Scientist: The target is a bacterial protein annotated as acyl-CoA thioester, apparently a thioesterase.

Its sequence is: MKYHETPVAVRFNEVDAYNTAWHGHYVAWMEVGRNDLAGRFELDAAHIATSGYFAPVVALELKYKKPVRFSEEIRVLTTLCHTETATLEFITRIVRADGKVAAEGRTVHALTDKEGTLQYTVPPVIRERLERLVAYLEG

The starting design, a 66-residue minibinder, is: SEEEAERAVRAVMDYLIRSLRRMGFKVREEGNILYIPQLGIYLEVIYDPEDEEGFPSVRVFPHPIN

Predicted starting complex, target first:
Amino acid sequence: MKYHETPVAVRFNEVDAYNTAWHGHYVAWMEVGRNDLAGRFELDAAHIATSGYFAPVVALELKYKKPVRFSEEIRVLTTLCHTETATLEFITRIVRADGKVAAEGRTVHALTDKEGTLQYTVPPVIRERLERLVAYLEG
Amino acid sequence: SEEEAERAVRAVMDYLIRSLRRMGFKVREEGNILYIPQLGIYLEVIYDPEDEEGFPSVRVFPHPIN
């Protein structure tokens, strides 16, 4: 299982007060990594919406391992777990410039139509894109 | 601390609200729970004081849709 690497500059004025990253930034960094990976395969929110679906977050977990200092260089590592249902499960690692893992995150996104009805199977147009993303992560 | 936990819960709530509203969903907030009527579900932001990492998590509860 391969991780897609997204470099992110840490430059948010609200995090300077305690010389540590605030919890909200971890969630935002996870989103940046997901969008960078998914966007390569038209699986970002805008492209899914154009296809007639939404993928709202329905689960989120984050494990804090080490503090992130106000370095300008972190790497957000993102991969996708295979699922049997019409869900997308992303696994994220936030890595400091020194190579240590600062946090591990997980988000689950349920596929719905525009009325919010949960899908039982992955729609064909999304399945084609997902297969390409999975092939990219396999290598 | 309890103050950090409250701020962390608020940050996750704000993220979810913003993300859902960007998609066009209505979101109603009550305490640590978000209700999304168009999906017929709600999301609960949970802080477990026994979790060694201390970061809130989000879980979904089904809600009957008509």
């Amino acid at each position: 299982m391969k991780y897609h690497e997204t470099p992110v500059a840490v430059r948010f004025n609200e995090v300077d007060a305690y010389n540590t990253a605030w919890h909200g930034h971890y969630v935002a960094w996870m989103e940046v990594g997901r969008n960078d990976l998914a966007g390569r395969f038209e699986l970002d929110a805008a492209h899914i919406a154009t296809s007639g679906y939404f993928a709202p977050v329905v689960a989120l977990e984050l494990k804090y391992k080490k503090p992130v200092r106000f370095s300008e260089e972190i790497r957000v590592l993102t991969t996708l777990c295979h699922t049997e249902t019409a869900t997308l499960e992303f696994i994220t690692r936030i890595v400091r410039a020194d190579g240590k893992v600062a946090a591990e995150g997980r988000t689950v996104h349920a596929l719905t139509d525009k009325e919010g009805t949960l899908q039982y199977t992955v729609p064909p147009v999304i399945r084609e894109r997902l297969e390409r993303l999975v092939a990219y992560l396999e290598g | 601390s309890e103050e950090e936990a409250e701020r962390a819960v608020r940050a996750v709530m704000d993220y979810l609200i913003r993300s859902l509203r960007r998609m066009g969903f209505k979101v109603r907030e009550e305490g640590n729970i978000l209700y999304i009527p168009q999906l017929g579900i709600y999301l609960e932001v949970i802080y477990d004081p026994e979790d060694e990492e201390g970061f809130p998590s989000v879980r979904v509860f089904p809600h009957p849709i008509n």

Where does it sit?

Colleague: All structures and effects here come from computation, not from experiment. The site follows the target's F54 to K65, a stretch of loop and strand, and includes helical residues such as H23, V27, E31 and R34. The binder's first helix lies across both parts, while its fourth strand pairs with the target strand through a backbone hydrogen bond from binder V58 to target L60.

Scientist: The first variant has L20H, I36V and S57K. Binder L20 grazes target P56, S57 grazes target L60 and E61, and I36 has no lasting contact. What happens?

Colleague: Predicted binding is greatly improved, and this becomes the incumbent, the design that further edits build on. H20 rests against target P56 and V57 and hydrogen-bonds to the V57 backbone, while K57 meets target E61. Satisfying a backbone polar group plausibly helps, though no edit is isolated.

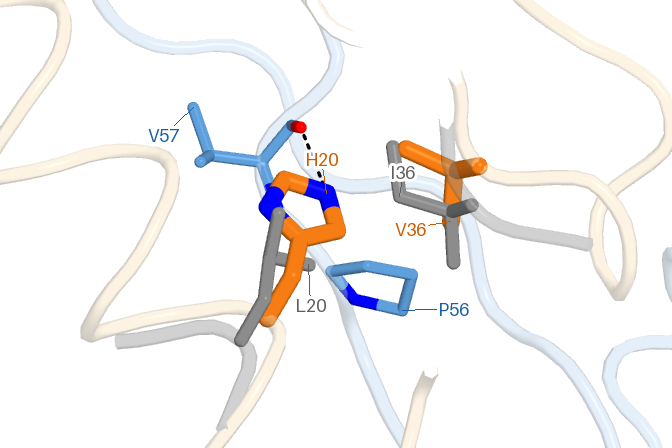
L20H and I36V with target P56 and V57, showing old side chains in gray, new ones in orange and target residues in blue. Throughout, dashed lines are the polar contacts of just the one model drawn; the text goes by what most predictions agree on, which may be fewer bonds.

Scientist: What about L39K with E53M? In the binder's loops, L39 lies against target P56, T112 and G116, and E53 forms a salt bridge with target K65.

Colleague: The pair is predicted to be strongly deleterious. No reliable pose emerges, so I can only infer that putting a charge on a nonpolar contact, removing the salt bridge, or both are costly.

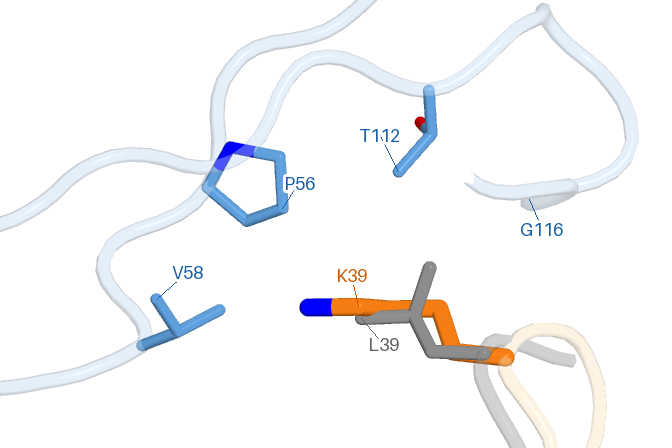
L39K with target P56, V58, T112 and G116.

Scientist: And F55N alone? That loop phenylalanine leans on target L62, K63 and Y64.

Colleague: It is expected to reduce affinity. Asparagine only brushes target L62, and a small polar amide probably cannot replace the ring's broad surface in this pose.

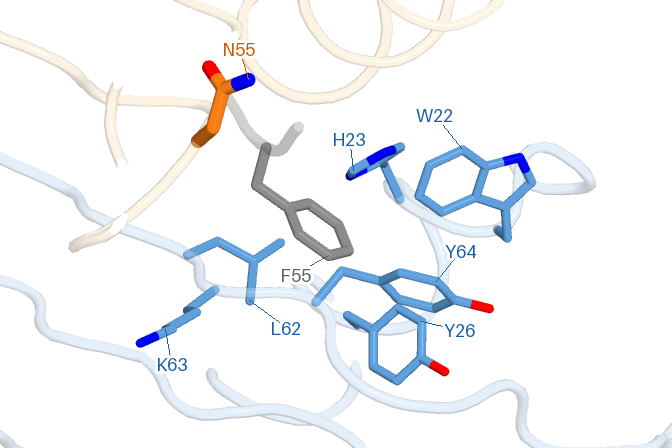
F55N with target H23, L62, K63 and Y64.

Scientist: Next come R7S and H20T, in the helix. R7 has no stable partner, and H20 holds target P56 and V57.

Colleague: That is a large predicted loss. S7 skims target H23, while T20 loses the histidine's contacts. Threonine is probably too short to reach the target backbone, although both edits may contribute.

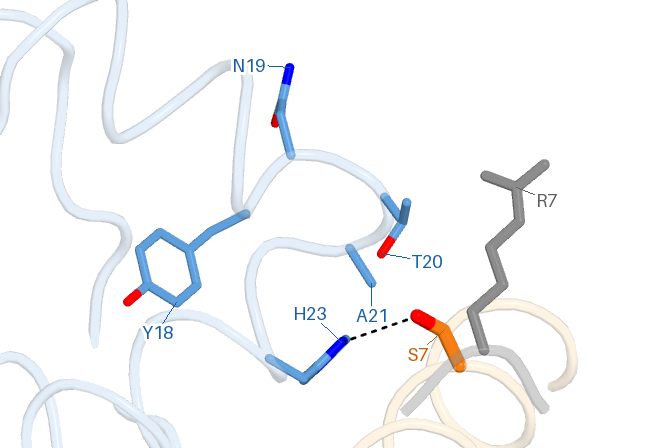
R7S with target Y18, T20 and H23.

Scientist: How do V12I, Y15F and V60M fare? V12 grazes target V27. Y15 contacts target V27, V57 and L60 and hydrogen-bonds to R34. On the binder's strand, V60 meets target V58.

Colleague: Predicted binding is essentially unchanged, so the incumbent stays. I12 makes only glancing contacts, M60 still meets target V58, and F15 keeps the nonpolar partners without the hydrogen bond. The ring may therefore matter more than its hydroxyl.

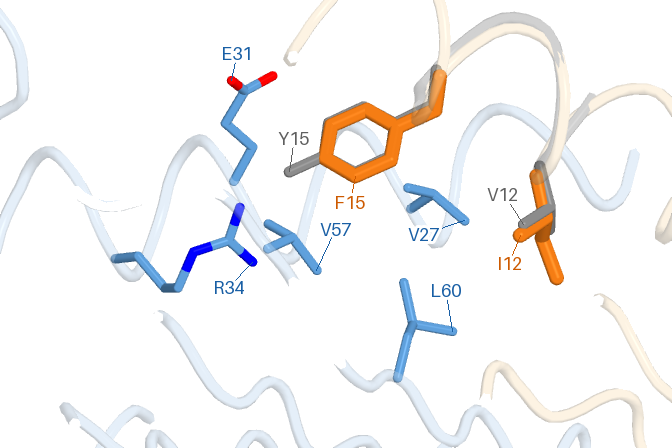
Y15F and V12I with target V27, R34, V57 and L60.

Scientist: Take Y15R with E53S, replacing that same ring and the glutamate paired with target K65.

Colleague: They are predicted to diminish binding sharply, and the binder has no dependable placement. Arginine probably suits the target's valines and leucine poorly, but losing the glutamate could also matter.

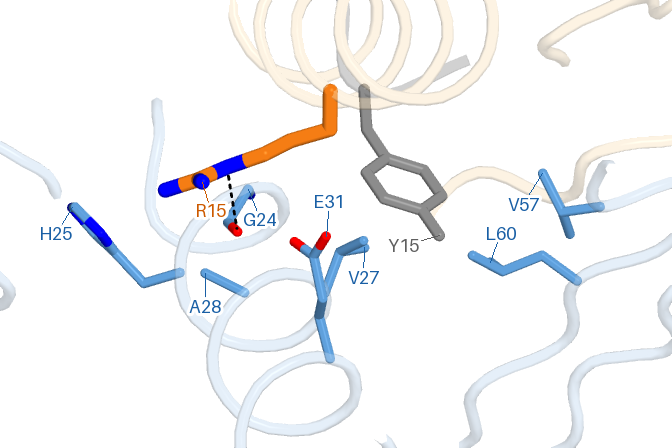
Y15R with target V27, E31, V57 and L60.

Scientist: What does R7A do alone, given that R7 has no steady partner?

Colleague: It is predicted to be neutral and is not kept. A7 touches target T20 and binder A11 reaches target H23, while F55 leaves target Y64. The arginine seems dispensable, which points toward H20T as the cause of the earlier loss.

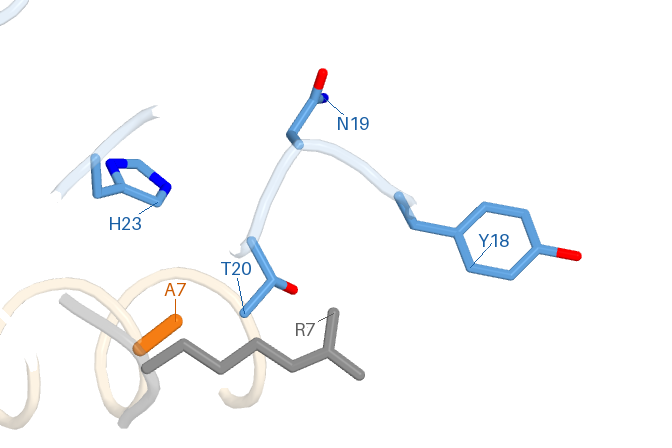
R7A with target T20 and H23.

Scientist: Now E4H, R7W and H20I. E4 brushes target H23, R7 is free, and H20 bonds to the backbone of target V57.

Colleague: Predicted binding is greatly reduced, with no trustworthy pose to inspect. Isoleucine's side chain cannot form that hydrogen bond, which is one possible cause; the bulk of tryptophan is another.

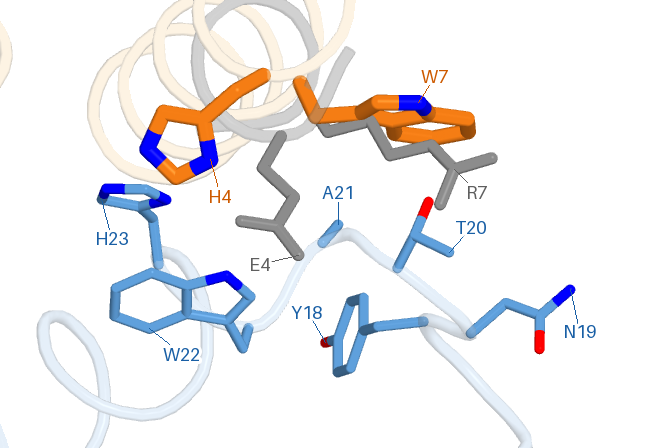
R7W and E4H with target T20, W22 and H23.

Scientist: What of M23F and P56L? Binder M23, in the helix, covers target F54, A55 and P56. The binder's own P56, in a loop, grazes target L60, E61 and L62.

Colleague: Together they are predicted to be neutral, and neither carries forward. F23 adds target A45, and binder L56 and G54 make backbone hydrogen bonds with target L62 and Y64. The binder's strand loses packing on target V58 and A59, so the changes may cancel.

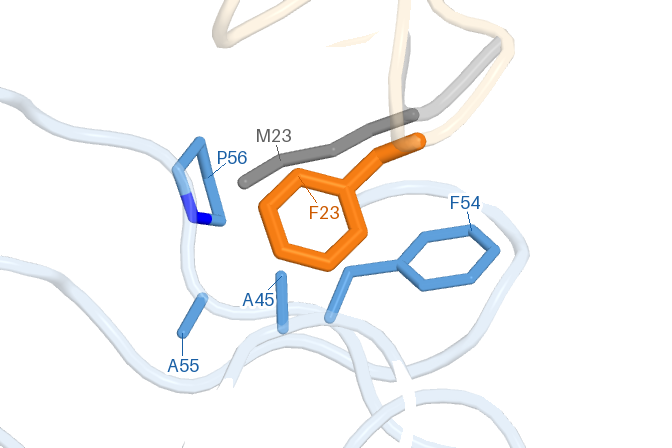
M23F with target A45, F54, A55 and P56.

Scientist: Consider E53W, V58M and V60R. E53 pairs with target K65, binder V58 lies on target A59 and L60, and V60 on target V58.

Colleague: This is a predicted loss. W53 gains a backbone bond with target Y64 and M58 spreads over target V57 through L60, but R60 scarcely reaches target V58, and Y15 and H20 stop packing against target V57. Those losses and the missing salt bridge may outweigh the additions.

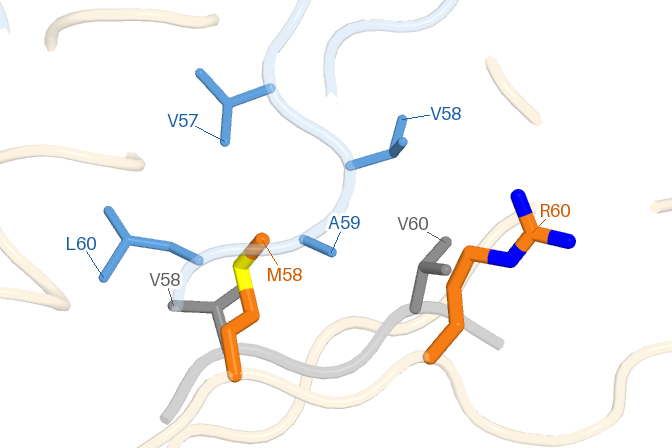
V58M and V60R with target V57, V58, A59 and L60.

Scientist: And S19N? This helix serine only just reaches target V57.

Colleague: It is expected to enhance affinity, and it joins the incumbent. Binder N19 nestles against target V57 and hydrogen-bonds to its backbone, while H20 keeps its own bond there but gives up packing on that valine. The longer amide likely spans a gap that serine cannot.

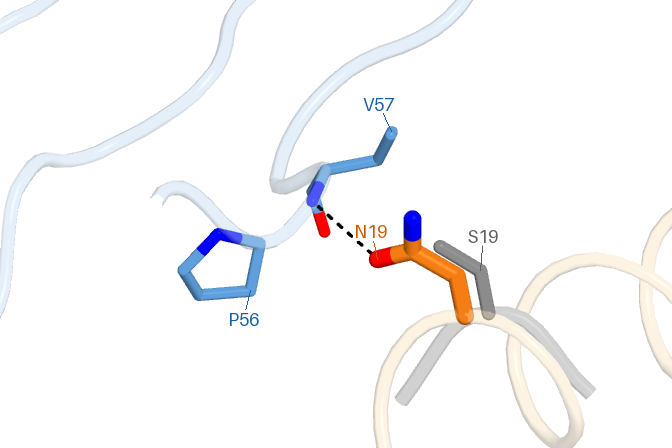
S19N with target P56 and V57.

Scientist: Next are R7M and M23S. R7 now touches target W22, and M23 still covers target F54, A55 and P56.

Colleague: The variant is predicted to be deleterious. M7 has no lasting contact, and S23 retains only target F54. Serine probably covers too little of this nonpolar patch, though its effect is not isolated.

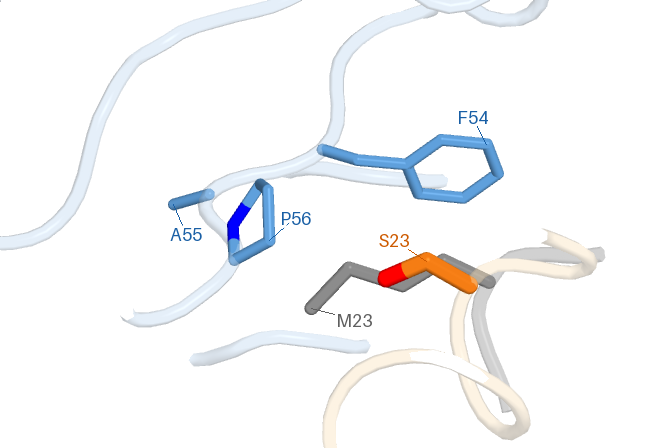
M23S with target F54, A55 and P56.

Scientist: What about Y15W, H20M and V58I? Y15 contacts target V27, R34, V57 and L60, H20 contacts target P56 and V57, and binder V58 contacts target A59 and L60.

Colleague: They are expected to reduce affinity greatly. W15 keeps the packing but bonds to target E31 instead of R34, and I58 preserves the strand contacts. M20 still touches target P56, yet both binder positions 19 and 20 lose their bonds to the target V57 backbone, which seems the likeliest cause.

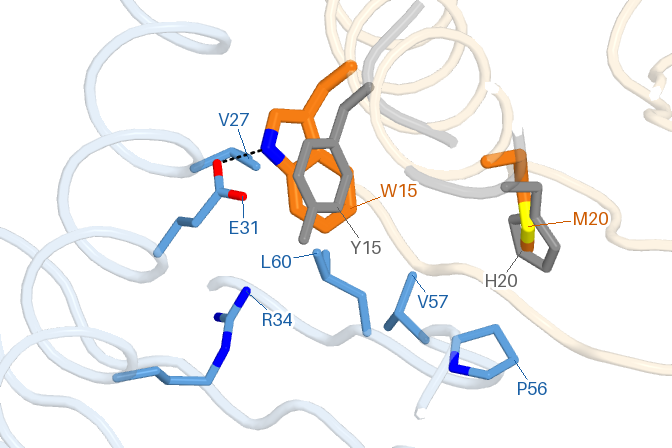
Y15W and H20M with target V27, E31, R34, P56, V57 and L60.

Scientist: Then N19Q with F55D? Binder N19 bonds to target V57. F55 now lies against target H23, V27, L60, L62 and Y64, with a backbone bond to L62.

Colleague: That gives a large predicted loss. Q19 keeps its hydrogen bond and adds target P56, whereas D55 touches only target K63 and the loop's backbone bonds rearrange. I suspect aspartate is a poor match for the largely nonpolar surface under the ring.

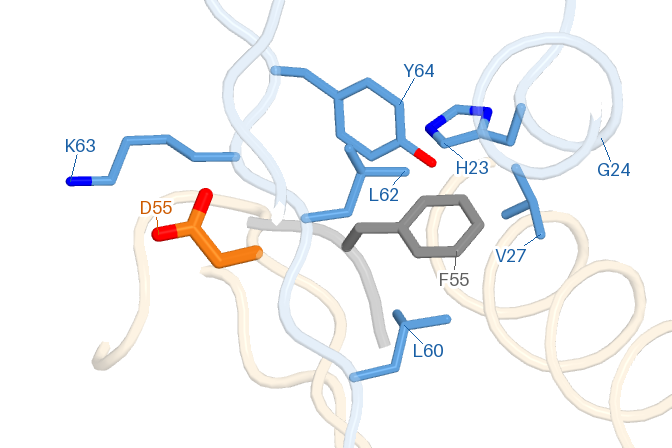
F55D with target H23, V27, L60, L62, K63 and Y64.

Scientist: How about M13K in the helix and P62A in the fourth strand? Neither old residue has a persistent target contact.

Colleague: They are predicted to boost binding greatly, and both enter the incumbent. K13 stays off the target, while A62 meets target V58. The strand pairing shifts: binder V60 now bonds to the backbone of target L60, binder V58 to target L62, and binder P56 to target Y64. The helix also gains contacts with target G24, L60 and Y64. Proline lacks a backbone NH and restricts strand geometry, so its removal may allow this arrangement, but K13 could contribute.

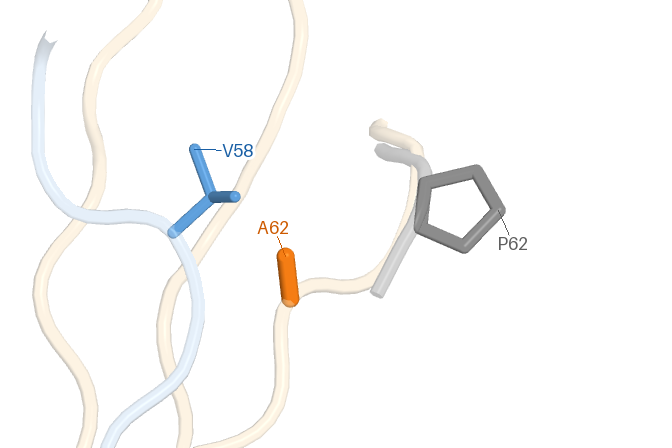
P62A with target V58, the old binder superimposed on the new pose.

Scientist: What follows from A8V and I41L? A8, in the helix, now touches target Y64, and I41, in the third strand, grazes target V58.

Colleague: Predicted binding is about unchanged, and the incumbent stands. V8 adds target H23, L41 remains peripheral, and binder V12 loses target L60. The extra bulk seems merely to redistribute contacts.

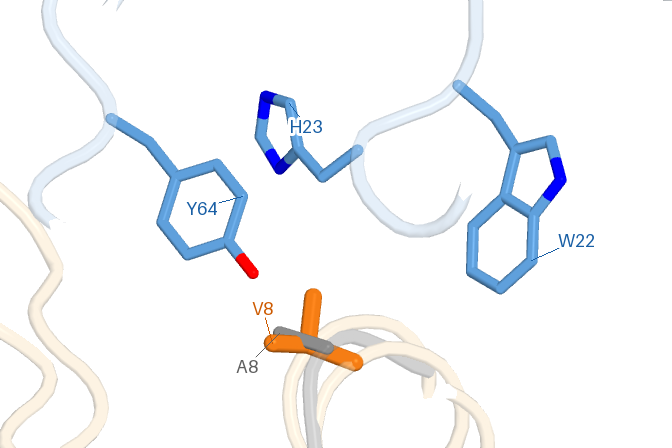
A8V with target W22, H23 and Y64.

Scientist: And R22M with R59H? The helix arginine forms a salt bridge with target E31, the strand arginine with target E61.

Colleague: They are predicted to be neutral and are not adopted. M22 loses contact, and H59 touches target E61 without a salt bridge. These charge pairs may be worth little because water competes for them.

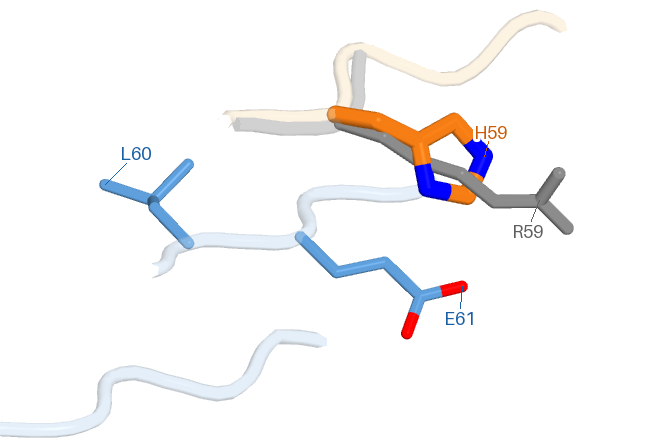
R59H with target L60 and E61.

Scientist: What about Q38N, F55N and R59S? Loop residue Q38 skims target E115 and G116, F55 now rests on target K63 and K65, and R59 pairs with target E61.

Colleague: Predicted binding is effectively unchanged, so the incumbent remains. N38 skims the same residues, N55 keeps target K65, and S59 brushes target L60 and E61. F55N is a predicted loss in the earlier pose; here it may be tolerated because the ring has already left target L62 and Y64.

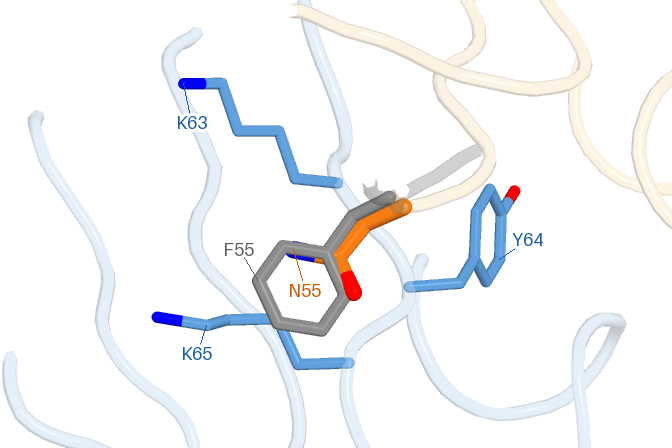
F55N with target K63, Y64 and K65.

Scientist: Which design comes out best overall?

Colleague: The one carrying L20H, I36V, S57K, S19N, M13K and P62A, a large predicted gain over the start with a confidently modelled interface.

Its sequence is: SEEEAERAVRAVKDYLIRNHRRMGFKVREEGNILYVPQLGIYLEVIYDPEDEEGFPKVRVFAHPIN

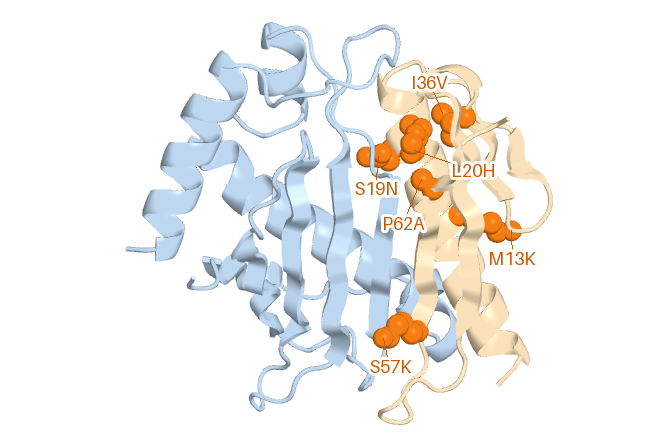
The final complex, with the target pale blue, the binder pale orange and side chains that differ from the start as orange spheres.

Scientist: So what does this target want from a binder?

Colleague: The predictions favor hydrogen bonds to its backbone, surrounded by nonpolar packing. Binder positions 19 and 20 do best with polar side chains long enough to reach the backbone of target V57, here asparagine and histidine. They also favor an aromatic ring at binder position 15 against target V27, V57 and L60, and sizeable hydrophobic residues at binder positions 23 and 39 around target P56. Along the binder's strand, the preferred arrangement has valines at 58 and 60 pairing with target L62 and L60, and alanine rather than proline at 62.

The salt bridges from binder R22 and R59 look optional, and the ring at binder position 55 appears useful only when it faces a nonpolar surface. The predictions argue against charges at binder positions 15, 39 and 60, a small polar residue at 23, and giving up the hydrogen bond at 20, though each of those warnings comes from variants with several edits.